Q: What is the target?

A: It is a KTSC domain-containing protein from Sphingosinicella humi, possibly just one domain of it. The binder is a nanobody.

Q: Here is the target sequence: MPPEVEFPDSTAVARAAYRPGDCVLDLWWRQDDGDRTGRRYRYFDVPKAKYCELLAVHRAGGSVGEFCNREIKSHFDYAPAEED

And the starting nanobody: QVQLQESGGGLVQPGGSLRLSCAASGLTSDNYIIGWFRQAPGKEREFVAMIILSSRRTDYADSVKGRFTISRDNGKNTVYLQMDSLKPEDTAVYYCAAKKRGHHQVDDPSNYNSWGQGTQVTVSS

Co-folded model of the target and the binder:
Amino acid sequence: MPPEVEFPDSTAVARAAYRPGDCVLDLWWRQDDGDRTGRRYRYFDVPKAKYCELLAVHRAGGSVGEFCNREIKSHFDYAPAEED
Amino acid sequence: QVQLQESGGGLVQPGGSLRLSCAASGLTSDNYIIGWFRQAPGKEREFVAMIILSSRRTDYADSVKGRFTISRDNGKNTVYLQMDSLKPEDTAVYYCAAKKRGHHQVDDPSNYNSWGQGTQVTVSS
Repeated sequence: MPPEVEFPDSTAVARAAYRPGDCVLDLWWRQDDGDRTGRRYRYFDVPKAKYCELLAVHRAGGSVGEFCNREIKSHFDYAPAEED
Repeated sequence: QVQLQESGGGLVQPGGSLRLSCAASGLTSDNYIIGWFRQAPGKEREFVAMIILSSRRTDYADSVKGRFTISRDNGKNTVYLQMDSLKPEDTAVYYCAAKKRGHHQVDDPSNYNSWGQGTQVTVSS
């Protein structure tokens, strides 16, 4: 149960969670404007350093959505989560 | 160049177990994902499980989580699918497939370039 980090100011990504033992990054992508929940996708073999970069962008007030599109979505294989 | 051969299918009672094997040859590195898919008559192939050969990271369809386990033989290119608590709904032809790692959806069969011939699993009283 990794801690989730919320991105209330991002129009694209609602939150993230990272499992360092498995190197799995979960991103919840907002499906439309105002989508507070987002759809969960699991990205495989994401290095911890890449997750730390995401958090640094967030803390600096940068665009989490642009980072995730550029650095995550176009570099790692993934699966949508079919939870519940 | 990549060739895949499934084995281990058969007839089993509900609640029973089977272990499928996928022998892969022609892999140029560990930079592959091996997936299991299944197809019941009149239905589309559906994702079952995958393993990233280099890291041994796995993922499963929700319908098989907790019942099926995918694994890789140590240092070999044989991948296993251990299927426990089998149900009649698991009846299908099971295929193994291979793709190189990239940035694609792993549960989409169109992203896999190499396919085995399939092995029949029948779960019936």

Where do they meet?

A: The site combines target strand residues, including R42, F44 and Y78 to P80, with loop residues such as the acidic D22, D45 and D77. The nanobody reaches it mainly through CDR2 and CDR3, numbered sequentially here rather than by an antibody scheme. All structures and effects are predictions, with no binding measurements behind them.

Q: The swaps are always in the binder. What does I52->L + R57->K + G102->S do?

A: In CDR2, I52 rests against target F44, and R57 hydrogen-bonds to the backbone of target G21 and D22. In CDR3, G102 uses its backbone to bond with target D77. The mutant ranks worse than the start. L52 and S102 preserve their contacts, while K57 touches D22 without the hydrogen bonds. No single swap can be blamed.

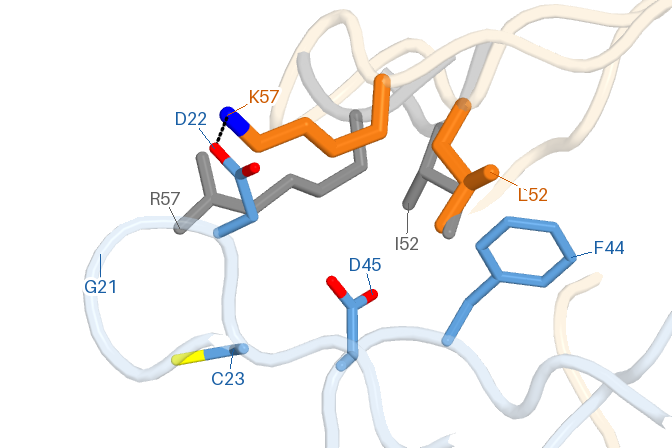
R57->K and I52->L near target G21, D22 and F44, with old side chains gray, new ones orange and target residues blue. Only one of the repeated predictions is pictured each time, with dashes for its possible hydrogen bonds; only those that persist from model to model count as bonds in the text.

Q: What about S55->E + G102->S?

A: S55, in CDR2, hydrogen-bonds to target D45, and G102 to D77. Computed binding goes down sharply, and no reliable complex emerges. Serine at 102 still allowed docking in the previous mutant, so repulsion between E55 and D45 is a plausible cause.

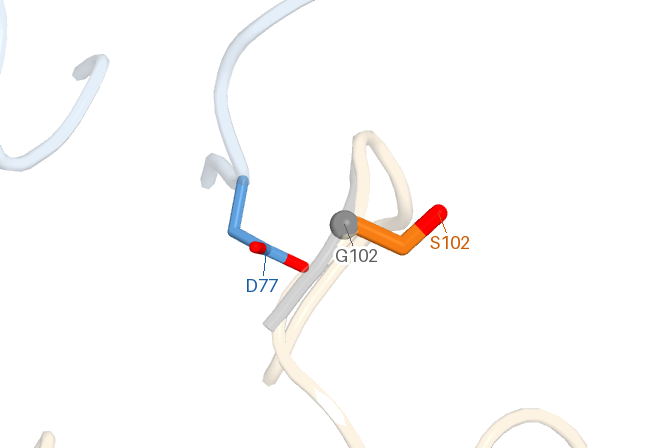
G102->S beside target D77.

Q: And G102->H + H104->F?

A: These CDR3 residues make backbone hydrogen bonds, G102 with target D77 and H104 with D77 and Y78. The pair is predicted to be strongly deleterious. The binder's placement becomes uncertain, perhaps because the new rings disturb the close approach of the backbones.

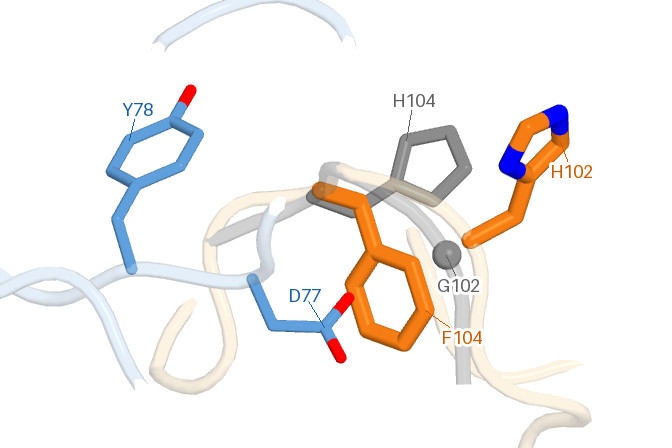
H104->F and G102->H with target D77 and Y78.

Q: What happens with R57->A?

A: R57 lies against target D22 and bonds to the backbone there. The mutant ranks better and becomes the best design so far. Alanine only grazes target D45, so the contacts don't explain the gain. Holding a long, flexible arginine in place may cost more than its bonds return.

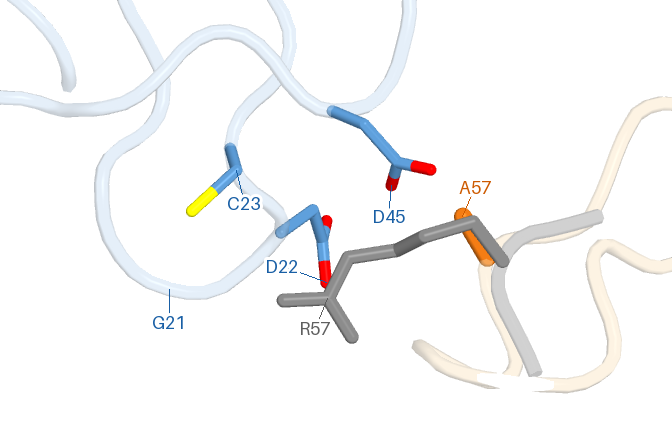
R57->A near target G21, D22, C23 and D45.

Q: With A57 in place, what about K99->T + G102->M + Q105->N?

A: In CDR3, K99 forms a salt bridge with target D77, G102 bonds to the same residue, and Q105 leans on target Y78 and P80. This ranks far worse. N105 keeps its contacts, but T99 loses the bridge and M102 the hydrogen bonds. Binder R101 and H103 pick up bonds to D77, apparently without compensating.

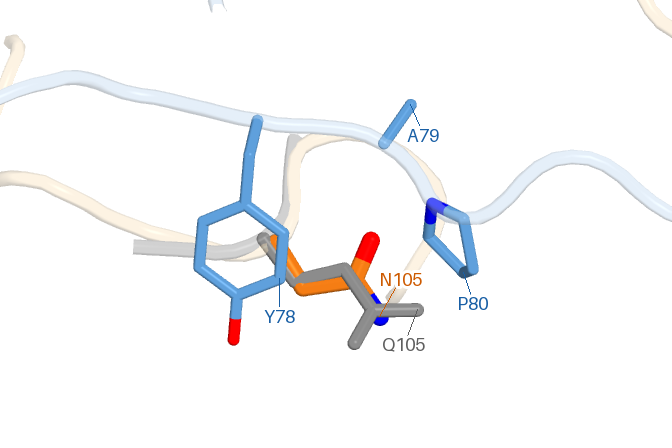
Q105->N beside target Y78, A79 and P80.

Q: How does R101->Y + D107->N fare?

A: Both are in CDR3, where R101 makes a salt bridge with target D45 and D107 touches target P80. Computed binding goes down. Y101 trades the bridge for hydrogen bonds to the backbone of F44 and D77, and N107 stays against P80. The tyrosine also meets target F76, which binder H103 loses, so it may displace a useful neighbor.

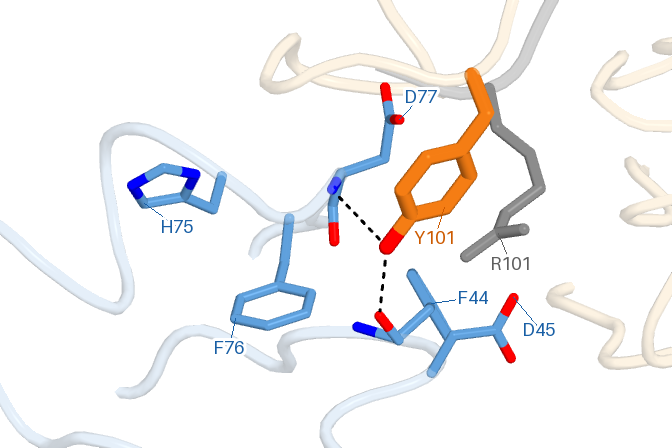
R101->Y among target F44, D45, F76 and D77.

Q: What of S54->D + A57->D + G102->R?

A: S54, in CDR2, has no lasting target contact, A57 brushes D45, and G102 bonds to D77. The combination is predicted to be highly deleterious, with no dependable docking. The aspartates may be repelled by this acidic surface, and arginine may not fit at 102.

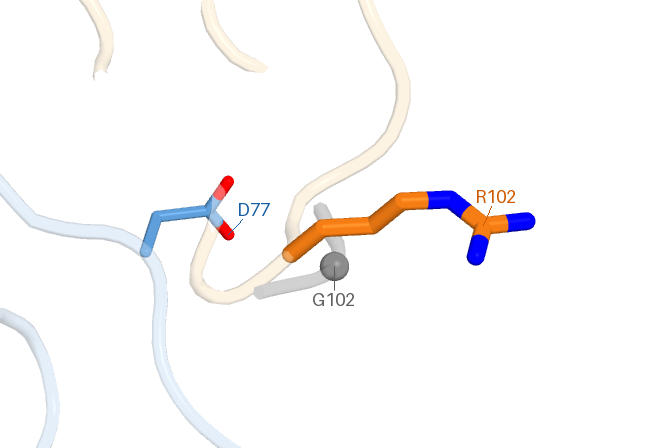
G102->R beside target D77, with the mutant laid onto the earlier design's pose.

Q: And T58->S + G102->Y + V106->G?

A: T58, in CDR2, skims target F44, and G102 bonds to D77. V106, in CDR3, nestles against target F44, D77 and Y78, pairing its backbone with Y78. Computed binding goes down steeply, leaving the complex ill-defined. Removing the valine's hydrophobic surface and crowding position 102 could both contribute.

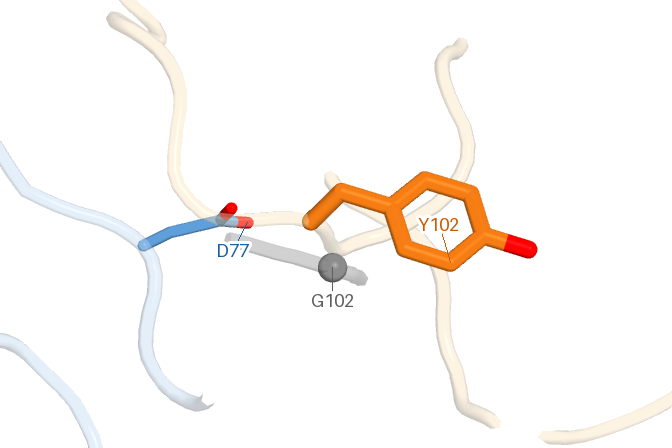
G102->Y next to target D77.

Q: What does K99->R + R101->L + D107->N do?

A: K99 and R101 form salt bridges with target D77 and D45 respectively, and D107 touches P80. The mutant ranks worse. R99 keeps its bridge, L101 touches D45 without one, and N107 loses steady contact. Binder S55 also loses its hydrogen bond to D45. Any of these losses might matter.

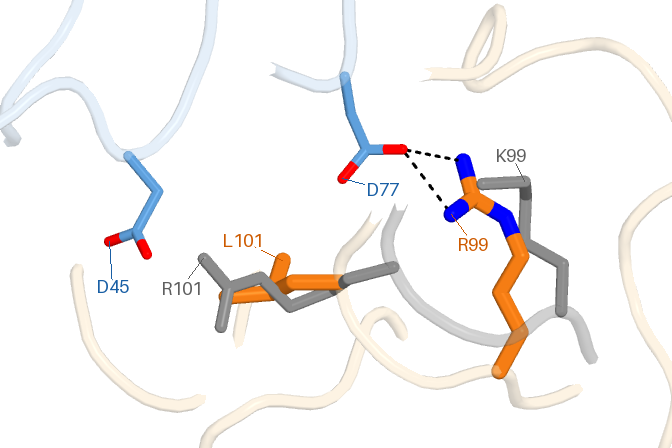
R101->L and K99->R with target D45 and D77.

Q: How about R101->L + D107->T?

A: Again, R101 pairs with target D45 and D107 meets P80. This is predicted to be beneficial, and both swaps join A57 in the best design so far. L101 only brushes D77, and T107 lightly touches A79 and P80, so contacts offer little explanation. The bridge to D45 appears dispensable. Since L101 is shared with the previous mutant, the difference between them lies at 99, 107 or both.

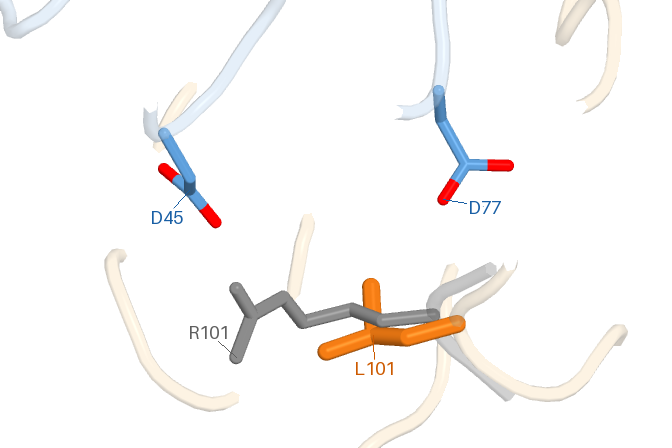
R101->L near target D45 and D77.

Q: From there, what about K99->M + Q105->R + N113->D?

A: K99 bridges to target D77, Q105 rests on Y78 and P80, and N113, in CDR3, has no regular target contact. Computed binding goes down. R105 keeps its partners and D113 stays clear, but M99 merely grazes D77, and binder G102 loses its bond to that residue's backbone. These losses probably outweigh new hydrogen bonds from binder D62 and H103.

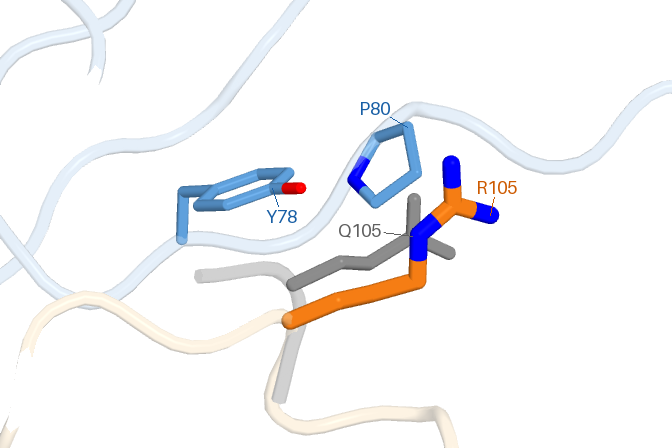
Q105->R against target Y78 and P80.

Q: And D59->Q + L101->F + H103->L?

A: D59, in CDR2, forms a salt bridge with target R42 and touches F44. L101 brushes D77, while H103, in CDR3, lies along target S74, H75 and F76. The mutant ranks much worse and cannot be placed reliably. Losing the bridge and the histidine's fit may both hurt, but the effects cannot be separated.

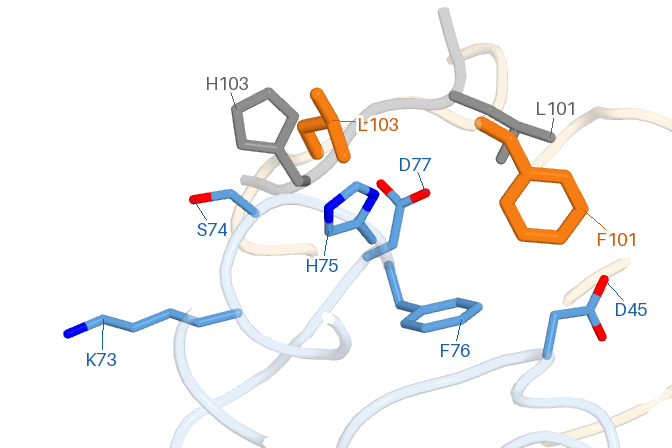
H103->L and L101->F near target D45 and the stretch from K73 to D77.

Q: What happens with K99->P?

A: K99 supplies the salt bridge to target D77. This swap alone is predicted to be severely deleterious, and no trustworthy binding arrangement remains. Proline removes the charge and also constrains the backbone, so it may distort CDR3 besides breaking the bridge.

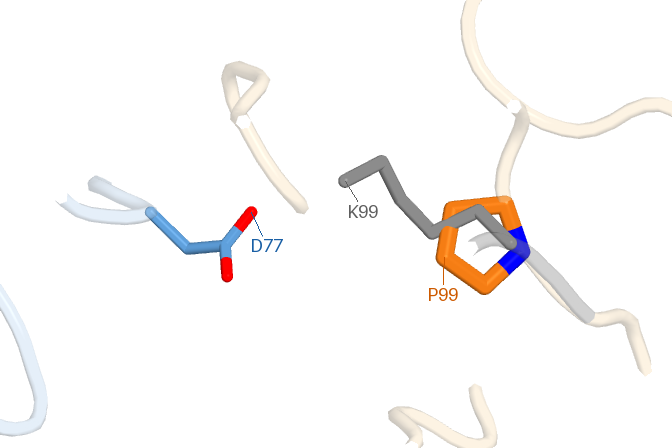
K99->P beside target D77.

Q: How does D59->Q + L101->E do?

A: D59 pairs with target R42 and meets F44, and L101 is in faint contact with D77. It ranks worse. Q59 touches F44 and A79 without the bridge, E101 brings negative charge close to D45, and binder V106 loses its packing against F44 and Y78. Poorer charge matching is a likely reason.

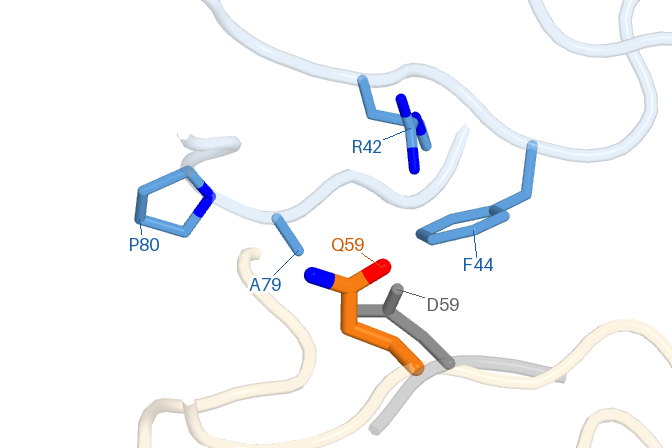
D59->Q with target R42, F44, A79 and P80.

Q: What about I52->V + S55->T + Q105->M?

A: I52 touches target F44, S55 hydrogen-bonds to D45, and Q105 lies on Y78 and P80. Computed binding goes up, making this the best design so far. V52 keeps F44, while T55 now bonds to the backbone of D22 and presses against D22 and C23. Binder A57 and L101 settle against D22 and D45 respectively. M105 keeps the glutamine's partners, whose rings may suit a nonpolar side chain. The credit belongs to the set.

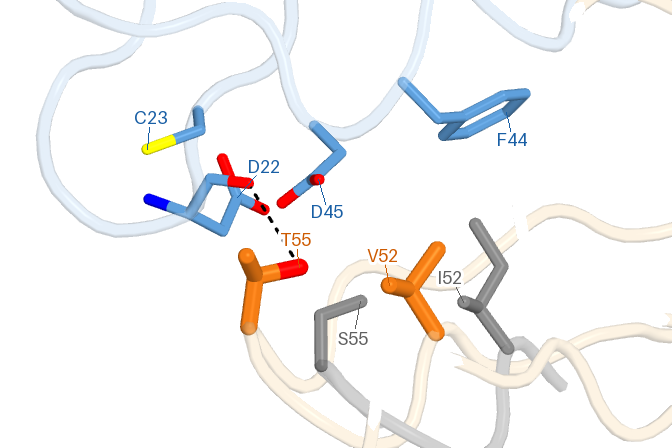
S55->T and I52->V near target D22, C23, F44 and D45.

Q: And T55->S + K99->I + L101->R on that design?

A: T55 contacts target D22 and C23, K99 bridges to D77, and L101 rests against D45. The set is predicted to be deleterious. S55 keeps the bond to D22 but loses C23, I99 has no stable contact, and binder V106 loses its packing against F44 and Y78. R101 regains the bridge to D45, which seems unable to offset those losses.

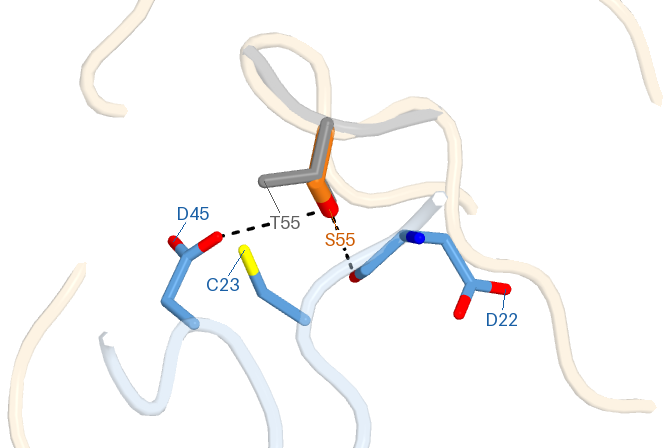
T55->S beside target D22, C23 and D45.

Q: Which design is best overall?

A: The one carrying I52->V + S55->T + R57->A + R101->L + Q105->M + D107->T. It ranks far better than the start, and its interface is predicted with confidence.

Its sequence is: QVQLQESGGGLVQPGGSLRLSCAASGLTSDNYIIGWFRQAPGKEREFVAMIVLSTRATDYADSVKGRFTISRDNGKNTVYLQMDSLKPEDTAVYYCAAKKLGHHMVTDPSNYNSWGQGTQVTVSS

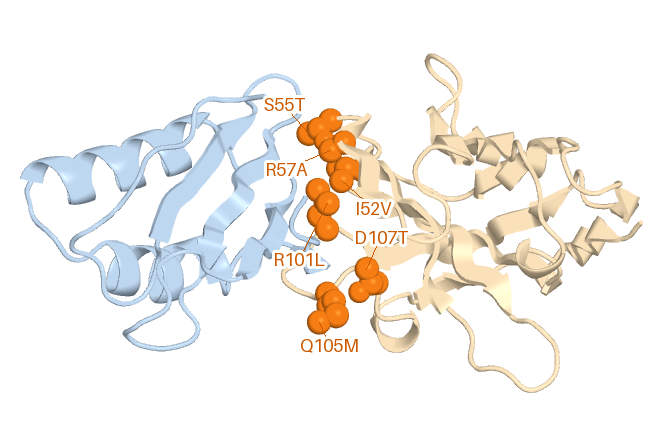
The whole final complex, with the target pale blue, the binder pale orange and side chains that differ from the start as orange spheres.

Q: So what does this target want from a binder?

A: The predictions favor a CDR3 whose backbone, at 102, 104 and 106, hydrogen-bonds to target D77 and Y78, with lysine at 99 pairing with D77. Every mutant that replaces K99 or G102 ranks worse, although only K99->P appears alone. Binder H103 lies along target S74 to F76, and M105 covers Y78 and P80.

Target F44 is met by hydrophobic side chains, binder M50, V52 and V106, and target R42 by the acidic D59. Near target D22, the predictions favor small uncharged residues, threonine at 55 and alanine at 57, with only the alanine supported by a swap of its own. Leucine at 101 and threonine at 107 are favored as a pair.

The things to avoid appear to be proline at 99, bulk at 102, and new acidic residues near target D22 and D45. Even on this acidic site, positive charge is not always an advantage, since the best predicted design gives up its arginines at 57 and 101.